# An antibody Fv against pheromone-binding protein 1

The surface this Fv covered on pheromone-binding protein 1 from Ichneumonoidea combined a strongly acidic loop with helices bearing methionines and other hydrophobic side chains. All structures and shifts in binding were computed, and none was checked by experiment.

Target: MVRVILNYIFLGPLLQTFIVSAKLPDWVPAEIIDMAQGEKGRCMSEHGTTEDMINMVNEGNIPNDPKLTCYMFCLFESFSIIDEDGVLEYGMLTEMFPDDIKAKAESVLSGCAEQPGADNCEKVYKIATCVQSKSPDMWFMI

Starting Fv: VH: EVQLLESGGGLVQPGGSLRLSCAASGFDSSLFIMNWVRQAPGKGLEWVSSISPSRGKTYYADSVKGRFTISRDNSKNTLYLQMNSLRAEDTAVYYCAGLPILRFREVWGQGTTVTVSS VL: DIQMTQSPSSLSASVGDRVTITCRSSQRYLLSLNWYQQKPGKAPKLLIFVADRLESGVPSRFRGSGSETDFTLTISGLQPEDSATYYCQQRKGYVWTFGGGTKVEIK

Modelled complex:
Amino acid sequence: MVRVILNYIFLGPLLQTFIVSAKLPDWVPAEIIDMAQGEKGRCMSEHGTTEDMINMVNEGNIPNDPKLTCYMFCLFESFSIIDEDGVLEYGMLTEMFPDDIKAKAESVLSGCAEQPGADNCEKVYKIATCVQSKSPDMWFMI
Amino acid sequence: EVQLLESGGGLVQPGGSLRLSCAASGFDSSLFIMNWVRQAPGKGLEWVSSISPSRGKTYYADSVKGRFTISRDNSKNTLYLQMNSLRAEDTAVYYCAGLPILRFREVWGQGTTVTVSS
Amino acid sequence: DIQMTQSPSSLSASVGDRVTITCRSSQRYLLSLNWYQQKPGKAPKLLIFVADRLESGVPSRFRGSGSETDFTLTISGLQPEDSATYYCQQRKGYVWTFGGGTKVEIK
Repeated sequence: MVRVILNYIFLGPLLQTFIVSAKLPDWVPAEIIDMAQGEKGRCMSEHGTTEDMINMVNEGNIPNDPKLTCYMFCLFESFSIIDEDGVLEYGMLTEMFPDDIKAKAESVLSGCAEQPGADNCEKVYKIATCVQSKSPDMWFMI
Repeated sequence: EVQLLESGGGLVQPGGSLRLSCAASGFDSSLFIMNWVRQAPGKGLEWVSSISPSRGKTYYADSVKGRFTISRDNSKNTLYLQMNSLRAEDTAVYYCAGLPILRFREVWGQGTTVTVSS
Repeated sequence: DIQMTQSPSSLSASVGDRVTITCRSSQRYLLSLNWYQQKPGKAPKLLIFVADRLESGVPSRFRGSGSETDFTLTISGLQPEDSATYYCQQRKGYVWTFGGGTKVEIK
């Protein structure tokens, strides 16, 4: 069932209350969160990522640690929102954002979409910190 | 209504060229990964080519590299496949398919038939 | 890149049977694993995405499962309209790979 209003809102008070100290933005579609769970597990296992590291991102602290940065690339690659050169598919990502902030999202993401780095994990880290510097609450991680 | 419609198929001699079109309606194809997939008579599905949305990067199966070119015209909401140096083994039904980022609302066309024969 | 081995290449079964189709991938890339149904003269139709999620409008008798490199499509209670060819499909980034297909025939 595809809905504009997110399914996790039905379970939201309980789930959001018991989801760790960091919360995802309310506008994130429940179907994206749900689809991401398998890939989250795979990418965490592959890179040694912990839930605490992911929570740090959602609290505004992005660790410069391959266990997290490679997880971020792994997850983005799985959804085809980053290419093999570590460049963000920002136009497609902008579709996730509510209409009232979509123009700001497009501006921030397009300005940060391509960053230098020795590998794609480092590039994603710099994309994340670039976005965070321009719009502190825009970067979050499932 | 979301639709993809292929055209431009036909009969062509080996070594010839043909250009396929895929017209999108009901959605903005520039936001999709757009693809060509083919199926030879009595055979399975074979991915041919893809084009990325933001940078327009192109990707090709080894069997068509150097001979086929995928492109799009966003002002016409249309995907193309330029096929050169055609061979008998390129005979197939050619489908276009759109796949949005995040795996929502996959769309396939009905296909257009290309026959490469003397 | 990804190579897909799908089996069996064909099977024949009766209405009401449980049939199982398997697909082995050369790589662990779970999100991209899909199952398609194709009837003669028709475009492929997505049945299952992300290995185990049913596409809208797909009957609950279809079930996808599997992890890592081994995946299955199960049809519980086979119906006459399920006579078709089934394909698994994965992608790595923007490159797609299809399995060889499994033709399912009703006895």

Numbering is sequential along each chain. Binder residues are marked VH or VL, and unmarked residues are the target's. Each round was compared with the reference, the best design up to that point.

## The acidic loop and neighboring helices

Round 1 combined VH R55→G + VH I101→L + VL Y29→G. The arginine had formed salt bridges with D83 and D85 and lain against V87, the isoleucine had touched M92, and the tyrosine R42. The variant ranked far lower. No reliable pose emerged. Stripping two interface side chains probably hurt, though the changes were not separated.

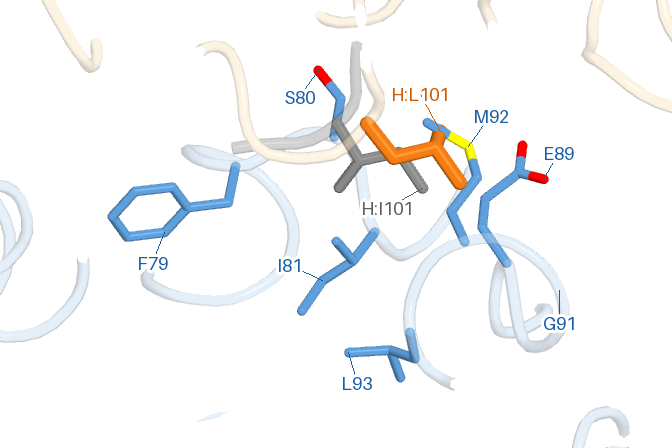
VH I101→L laid onto the earlier pose near F79 and M92, with the old side chain gray, the new one orange and target residues blue. Throughout, dashed lines are the polar contacts of just the one model drawn; the text goes by what most predictions agree on, which may be fewer bonds.

Round 2 tried VH I33→K + VL L30→G + VL L31→F. The first two residues had grazed S80/M92 and E39/R42, respectively, while VL L31 had contacted E39, S78 and F79, its backbone hydrogen-bonding to E39. The modelled interface deteriorated. The pose shifted and both VL positions lost steady contact, perhaps because the ring fitted poorly or glycine loosened the loop.

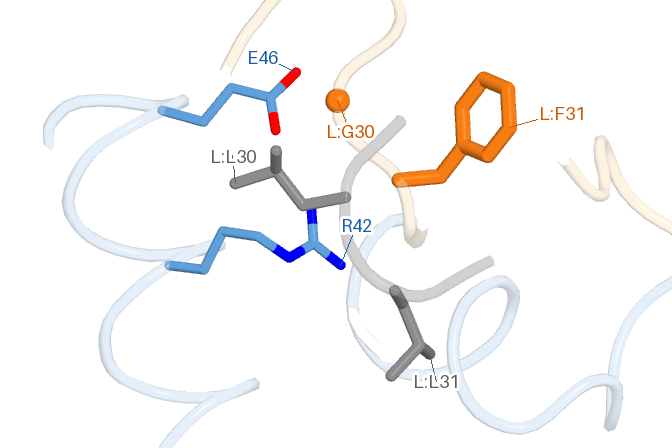
VL L31→F + VL L30→G near R42 and E46, with the old binder laid onto the new pose.

In round 3, VH S52→M replaced a serine that barely reached E89. This was computed to be unfavorable. Methionine packed against E89, but hydrogen bonds from VH Y59 to E84, VL L31 to E39 and VL Y94 to E89 disappeared, suggesting that its bulk disturbed the fit.

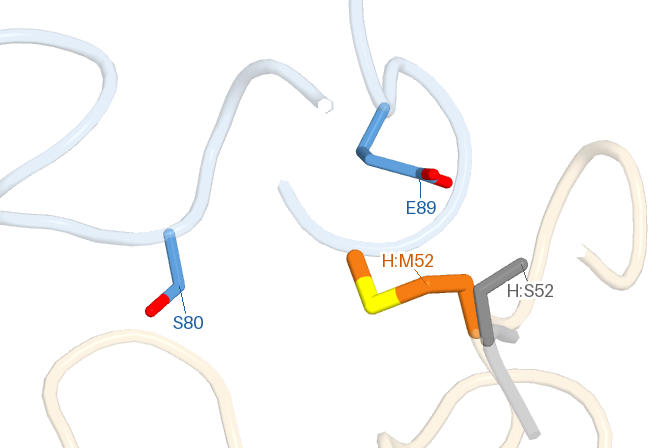
VH S52→M beside S80 and E89.

## Around E84

Round 4 introduced VH Y59→D + VH R105→Y + VL R91→L. The tyrosine had rested on E84 and hydrogen-bonded to it, VH R105 had no steady contact, and VL R91 had brushed S80. The combination came out behind in the prediction. Aspartate put negative charge beside E84, and VH K57 lost its salt bridge to D85. Repulsion plausibly contributed.

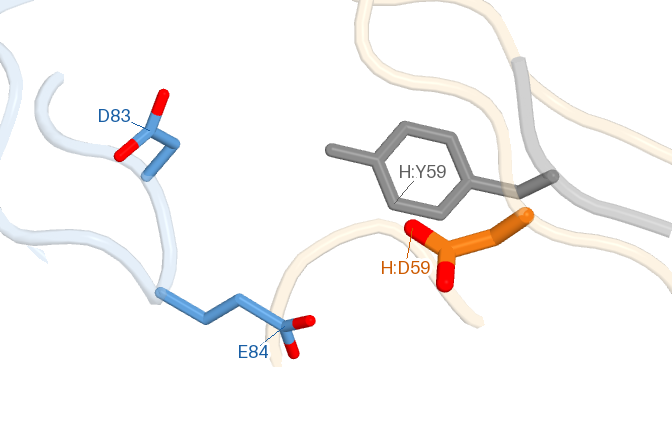
VH Y59→D beside D83 and E84.

Round 5 gave that same E84 partner a positive charge with VH Y59→K. It ranked lower. Lysine formed a salt bridge with E84, but VH K57 lost its own, and VH R55 lost D83 and D85. The added charge may have competed with its neighbors.

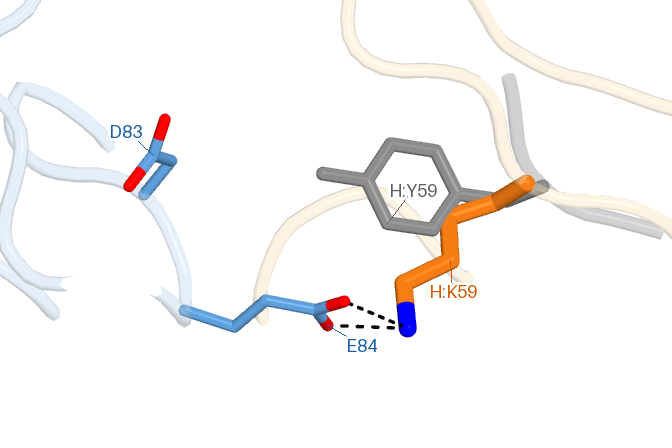
VH Y59→K beside D83 and E84.

Round 6 exchanged the tyrosine for a small neutral amide, VH Y59→N. The modelled interface deteriorated. Asparagine can hydrogen-bond, but it hardly touched E84 and was probably too short.

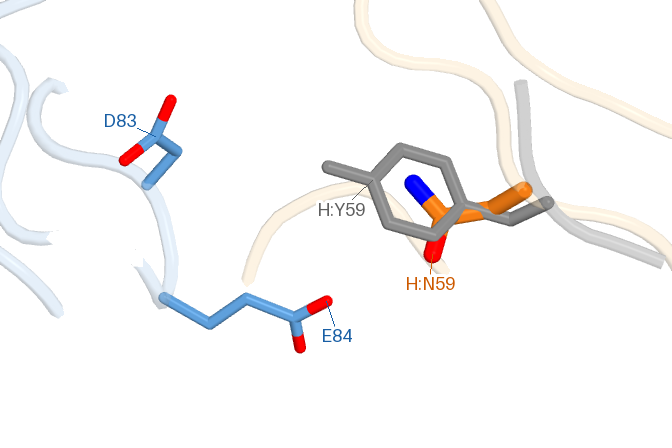
VH Y59→N beside D83 and E84.

Round 7 tested a branched hydrophobic residue there, VH Y59→I. The prediction put it behind the reference. Isoleucine only skimmed E84, and the pose moved. Taken together, these variants suggested that tyrosine offered both reach and a hydrogen bond without altering the local charge.

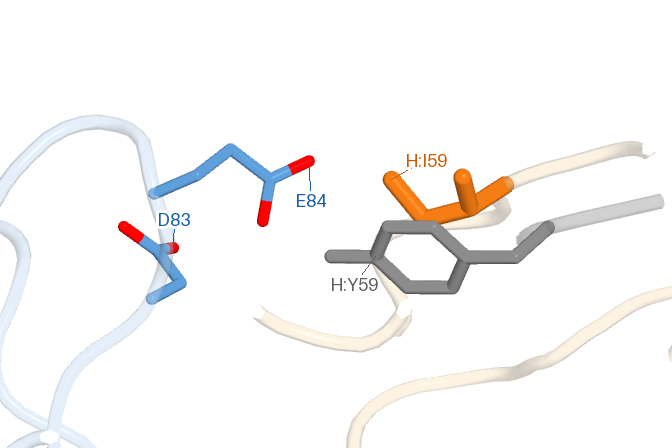
VH Y59→I beside D83 and E84.

## Contacts from M35 to E89

Round 8 made VH F104→Y + VH R105→K + VL Y94→D. The phenylalanine had packed against M35, the arginine had no steady partner, and the tyrosine had touched D83 and hydrogen-bonded to E89. The set was computed to be unfavorable. In a shifted pose, VH Y104 barely met M35 and VL D94 sat near the like-charged E89. Either could have been costly.

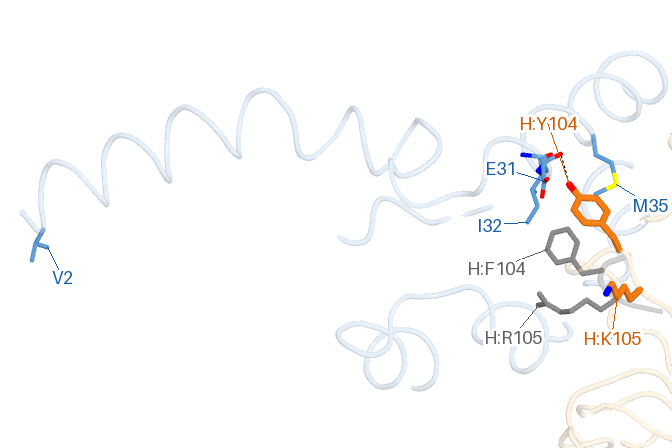
VH F104→Y + VH R105→K, with E31, I32 and M35 drawn.

Round 9, VL L30→P, altered a leucine in glancing contact with E39 and R42. It ranked about level and was not kept. Proline still grazed E39. VL L31 lost its backbone hydrogen bond to E39, while VH L31 gained contact with G91 and VH S54 with Y90, possibly in compensation.

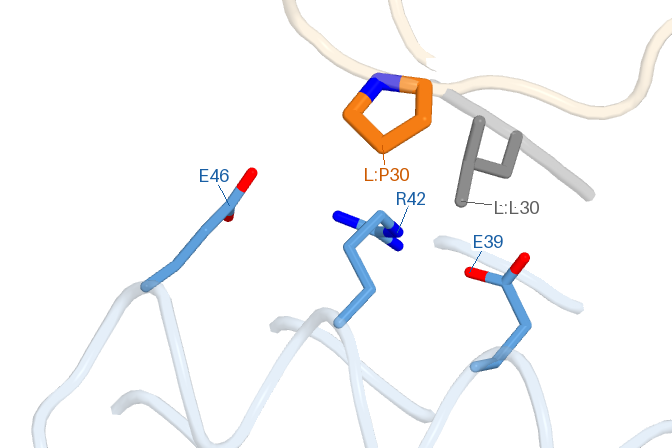
VL L30→P near E39, R42 and E46.

Round 10 made VH K57→R, where lysine had formed salt bridges with E84 and D85. The variant came out behind in the prediction. Arginine kept those bridges and added packing on E84. The distant VL L31 bond to E39 vanished, but round 9 had tolerated that, so the contacts left this result unexplained.

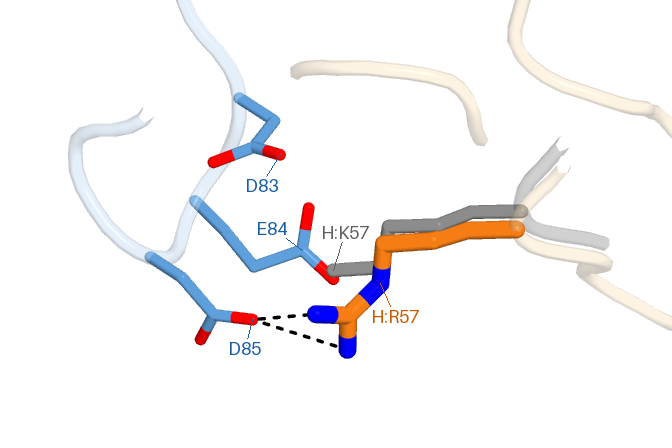
VH K57→R facing D83, E84 and D85.

Round 11 joined VH S29→F + VL L31→V + VL Y94→F. The serine had no steady contact, the leucine had met E39, S78 and F79, and the tyrosine D83 and E89. The modelled interface improved, and this became the reference. Valine preserved the backbone bond to E39, and VL F94 packed against S80, D83 and E89, while VH F29 had no steady partner. VH S52 now hydrogen-bonded to E89, perhaps replacing the tyrosine hydroxyl, and VH S54 to the G91 backbone. No single change could be credited.

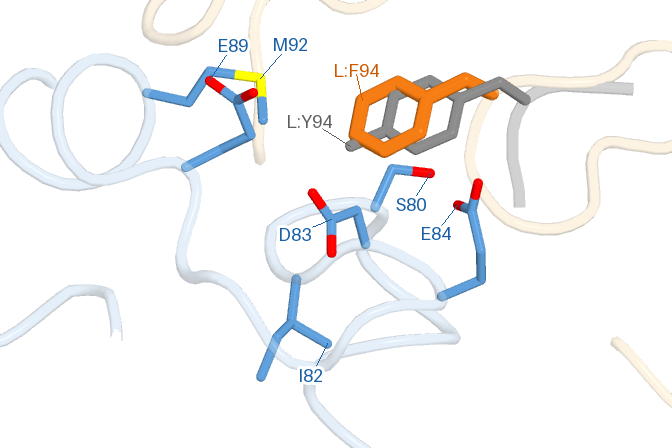
VL Y94→F among S80, D83 and E89.

## CDR-H3 and the VL contacts

Round 12 made VH P100→N at a position without steady target contact. It ranked higher and was carried forward. Asparagine made no steady contact either, but VH I101 moved from I81 and M92 to F79, which VH F104 released. VH R55 gained packing and a backbone hydrogen bond with E89. Removing proline's constraint may have let CDR-H3 settle differently.

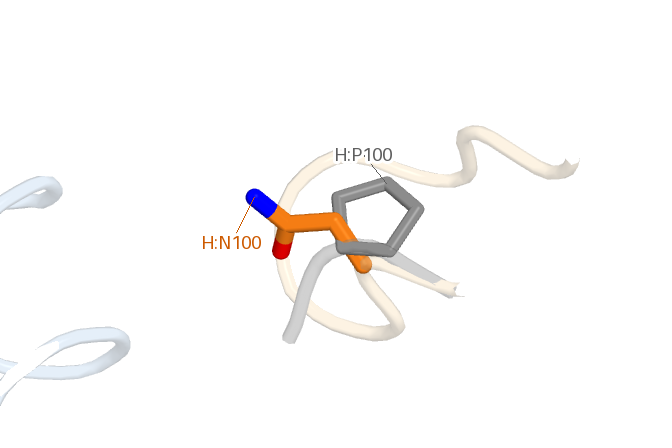
VH P100→N, with no target residue near enough to draw.

Round 13 tried VH L99→A + VL R53→Y + VL R91→N. The leucine had no steady partner, and VL R91 by now hydrogen-bonded to S80. VL R53 had packed against D34 and M35, binding D34 through a salt bridge and a hydrogen bond to its backbone. The result was computed to be unfavorable. Asparagine retained the S80 bond, but tyrosine kept only M35, and VH L102 lost F79. Giving up D34 was a likely cost.

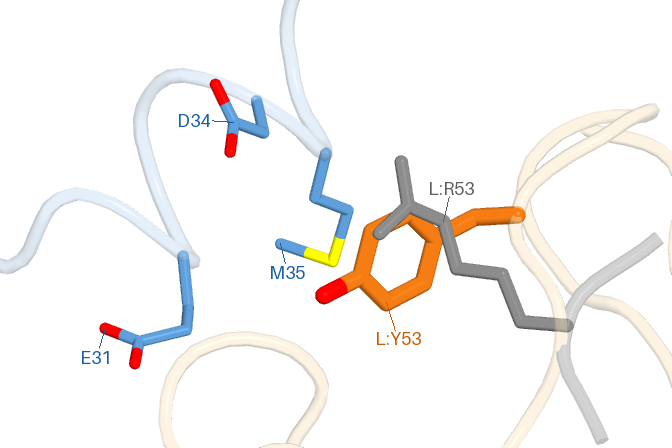
VL R53→Y near E31, D34 and M35.

Round 14 repeated two of those changes in VH L99→A + VL R53→Y + VL K92→R, where the lysine had grazed E77. It ranked lower. The new arginine still only grazed E77, tyrosine barely reached E31 and D34, and VL R91 lost its S80 bond. Losing the D34 salt bridge again looked harmful, although the accompanying alanine could also have been responsible.

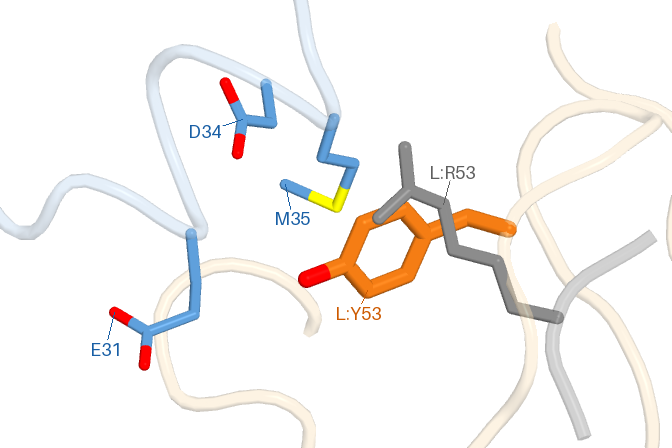
VL R53→Y with E31, D34 and M35 drawn.

Round 15 combined VH S54→I + VH F104→I + VL G93→R. Serine had hydrogen-bonded to E89 and the G91 backbone and touched Y90, phenylalanine had covered E31, I32 and M35, and the glycine backbone had bonded to S80. The variant fell behind in the prediction. Arginine gained a salt bridge to E77, but VH I54 lost the G91 bond and VH I104 touched only M35. Hydrogen bonds from VH R103 to the E95 backbone and VL R91 to S80 also went. These losses probably outweighed the new charge pair.

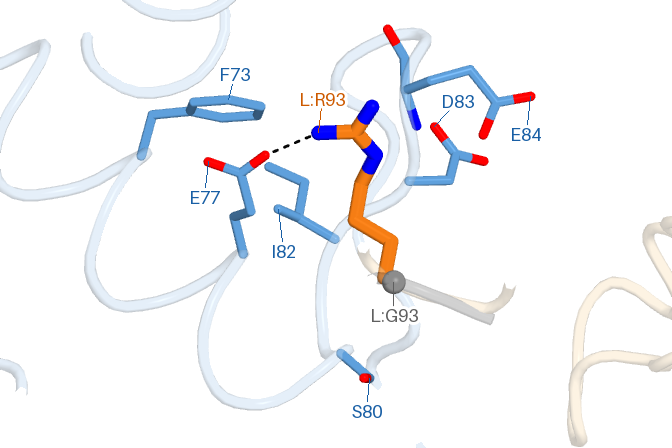
VL G93→R near E77, S80, D83 and E84.

## The interface as a whole

The best design came from round 12 and carried VH S29→F + VH P100→N + VL L31→V + VL Y94→F. It ranked far higher than the start, with a confidently predicted interface.

Final Fv: VH: EVQLLESGGGLVQPGGSLRLSCAASGFDFSLFIMNWVRQAPGKGLEWVSSISPSRGKTYYADSVKGRFTISRDNSKNTLYLQMNSLRAEDTAVYYCAGLNILRFREVWGQGTTVTVSS VL: DIQMTQSPSSLSASVGDRVTITCRSSQRYLVSLNWYQQKPGKAPKLLIFVADRLESGVPSRFRGSGSETDFTLTISGLQPEDSATYYCQQRKGFVWTFGGGTKVEIK

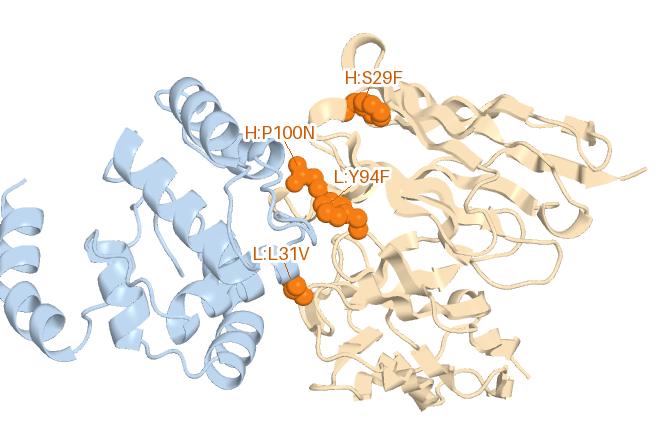
The final complex, with the target pale blue, the binder pale orange and side chains differing from the start as orange spheres.

The predictions favored meeting the acidic D83–D85 stretch with VH R55, VH K57 and the neutral ring of VH Y59, and E89 with small serines at VH 52 and 54. Hydrophobic VH I101, VH L102 and VH F104 covered the surface around F79, M92 and M35, while VL R53 and VH R103 paired with D34 and E95. A compact VL V31 against E39, VL F94 against the acidic loop, and asparagine in place of proline at VH 100 completed the preferred arrangement.

The models argued against bulk at VH 52, any tested replacement of VH Y59, and arginine at VH 57. Less certainly, since those changes came in groups, they disfavored acidic residues near E84 or E89 and the removal of VH R55 or VL R53. An added salt bridge was not enough when existing contacts were lost along the way.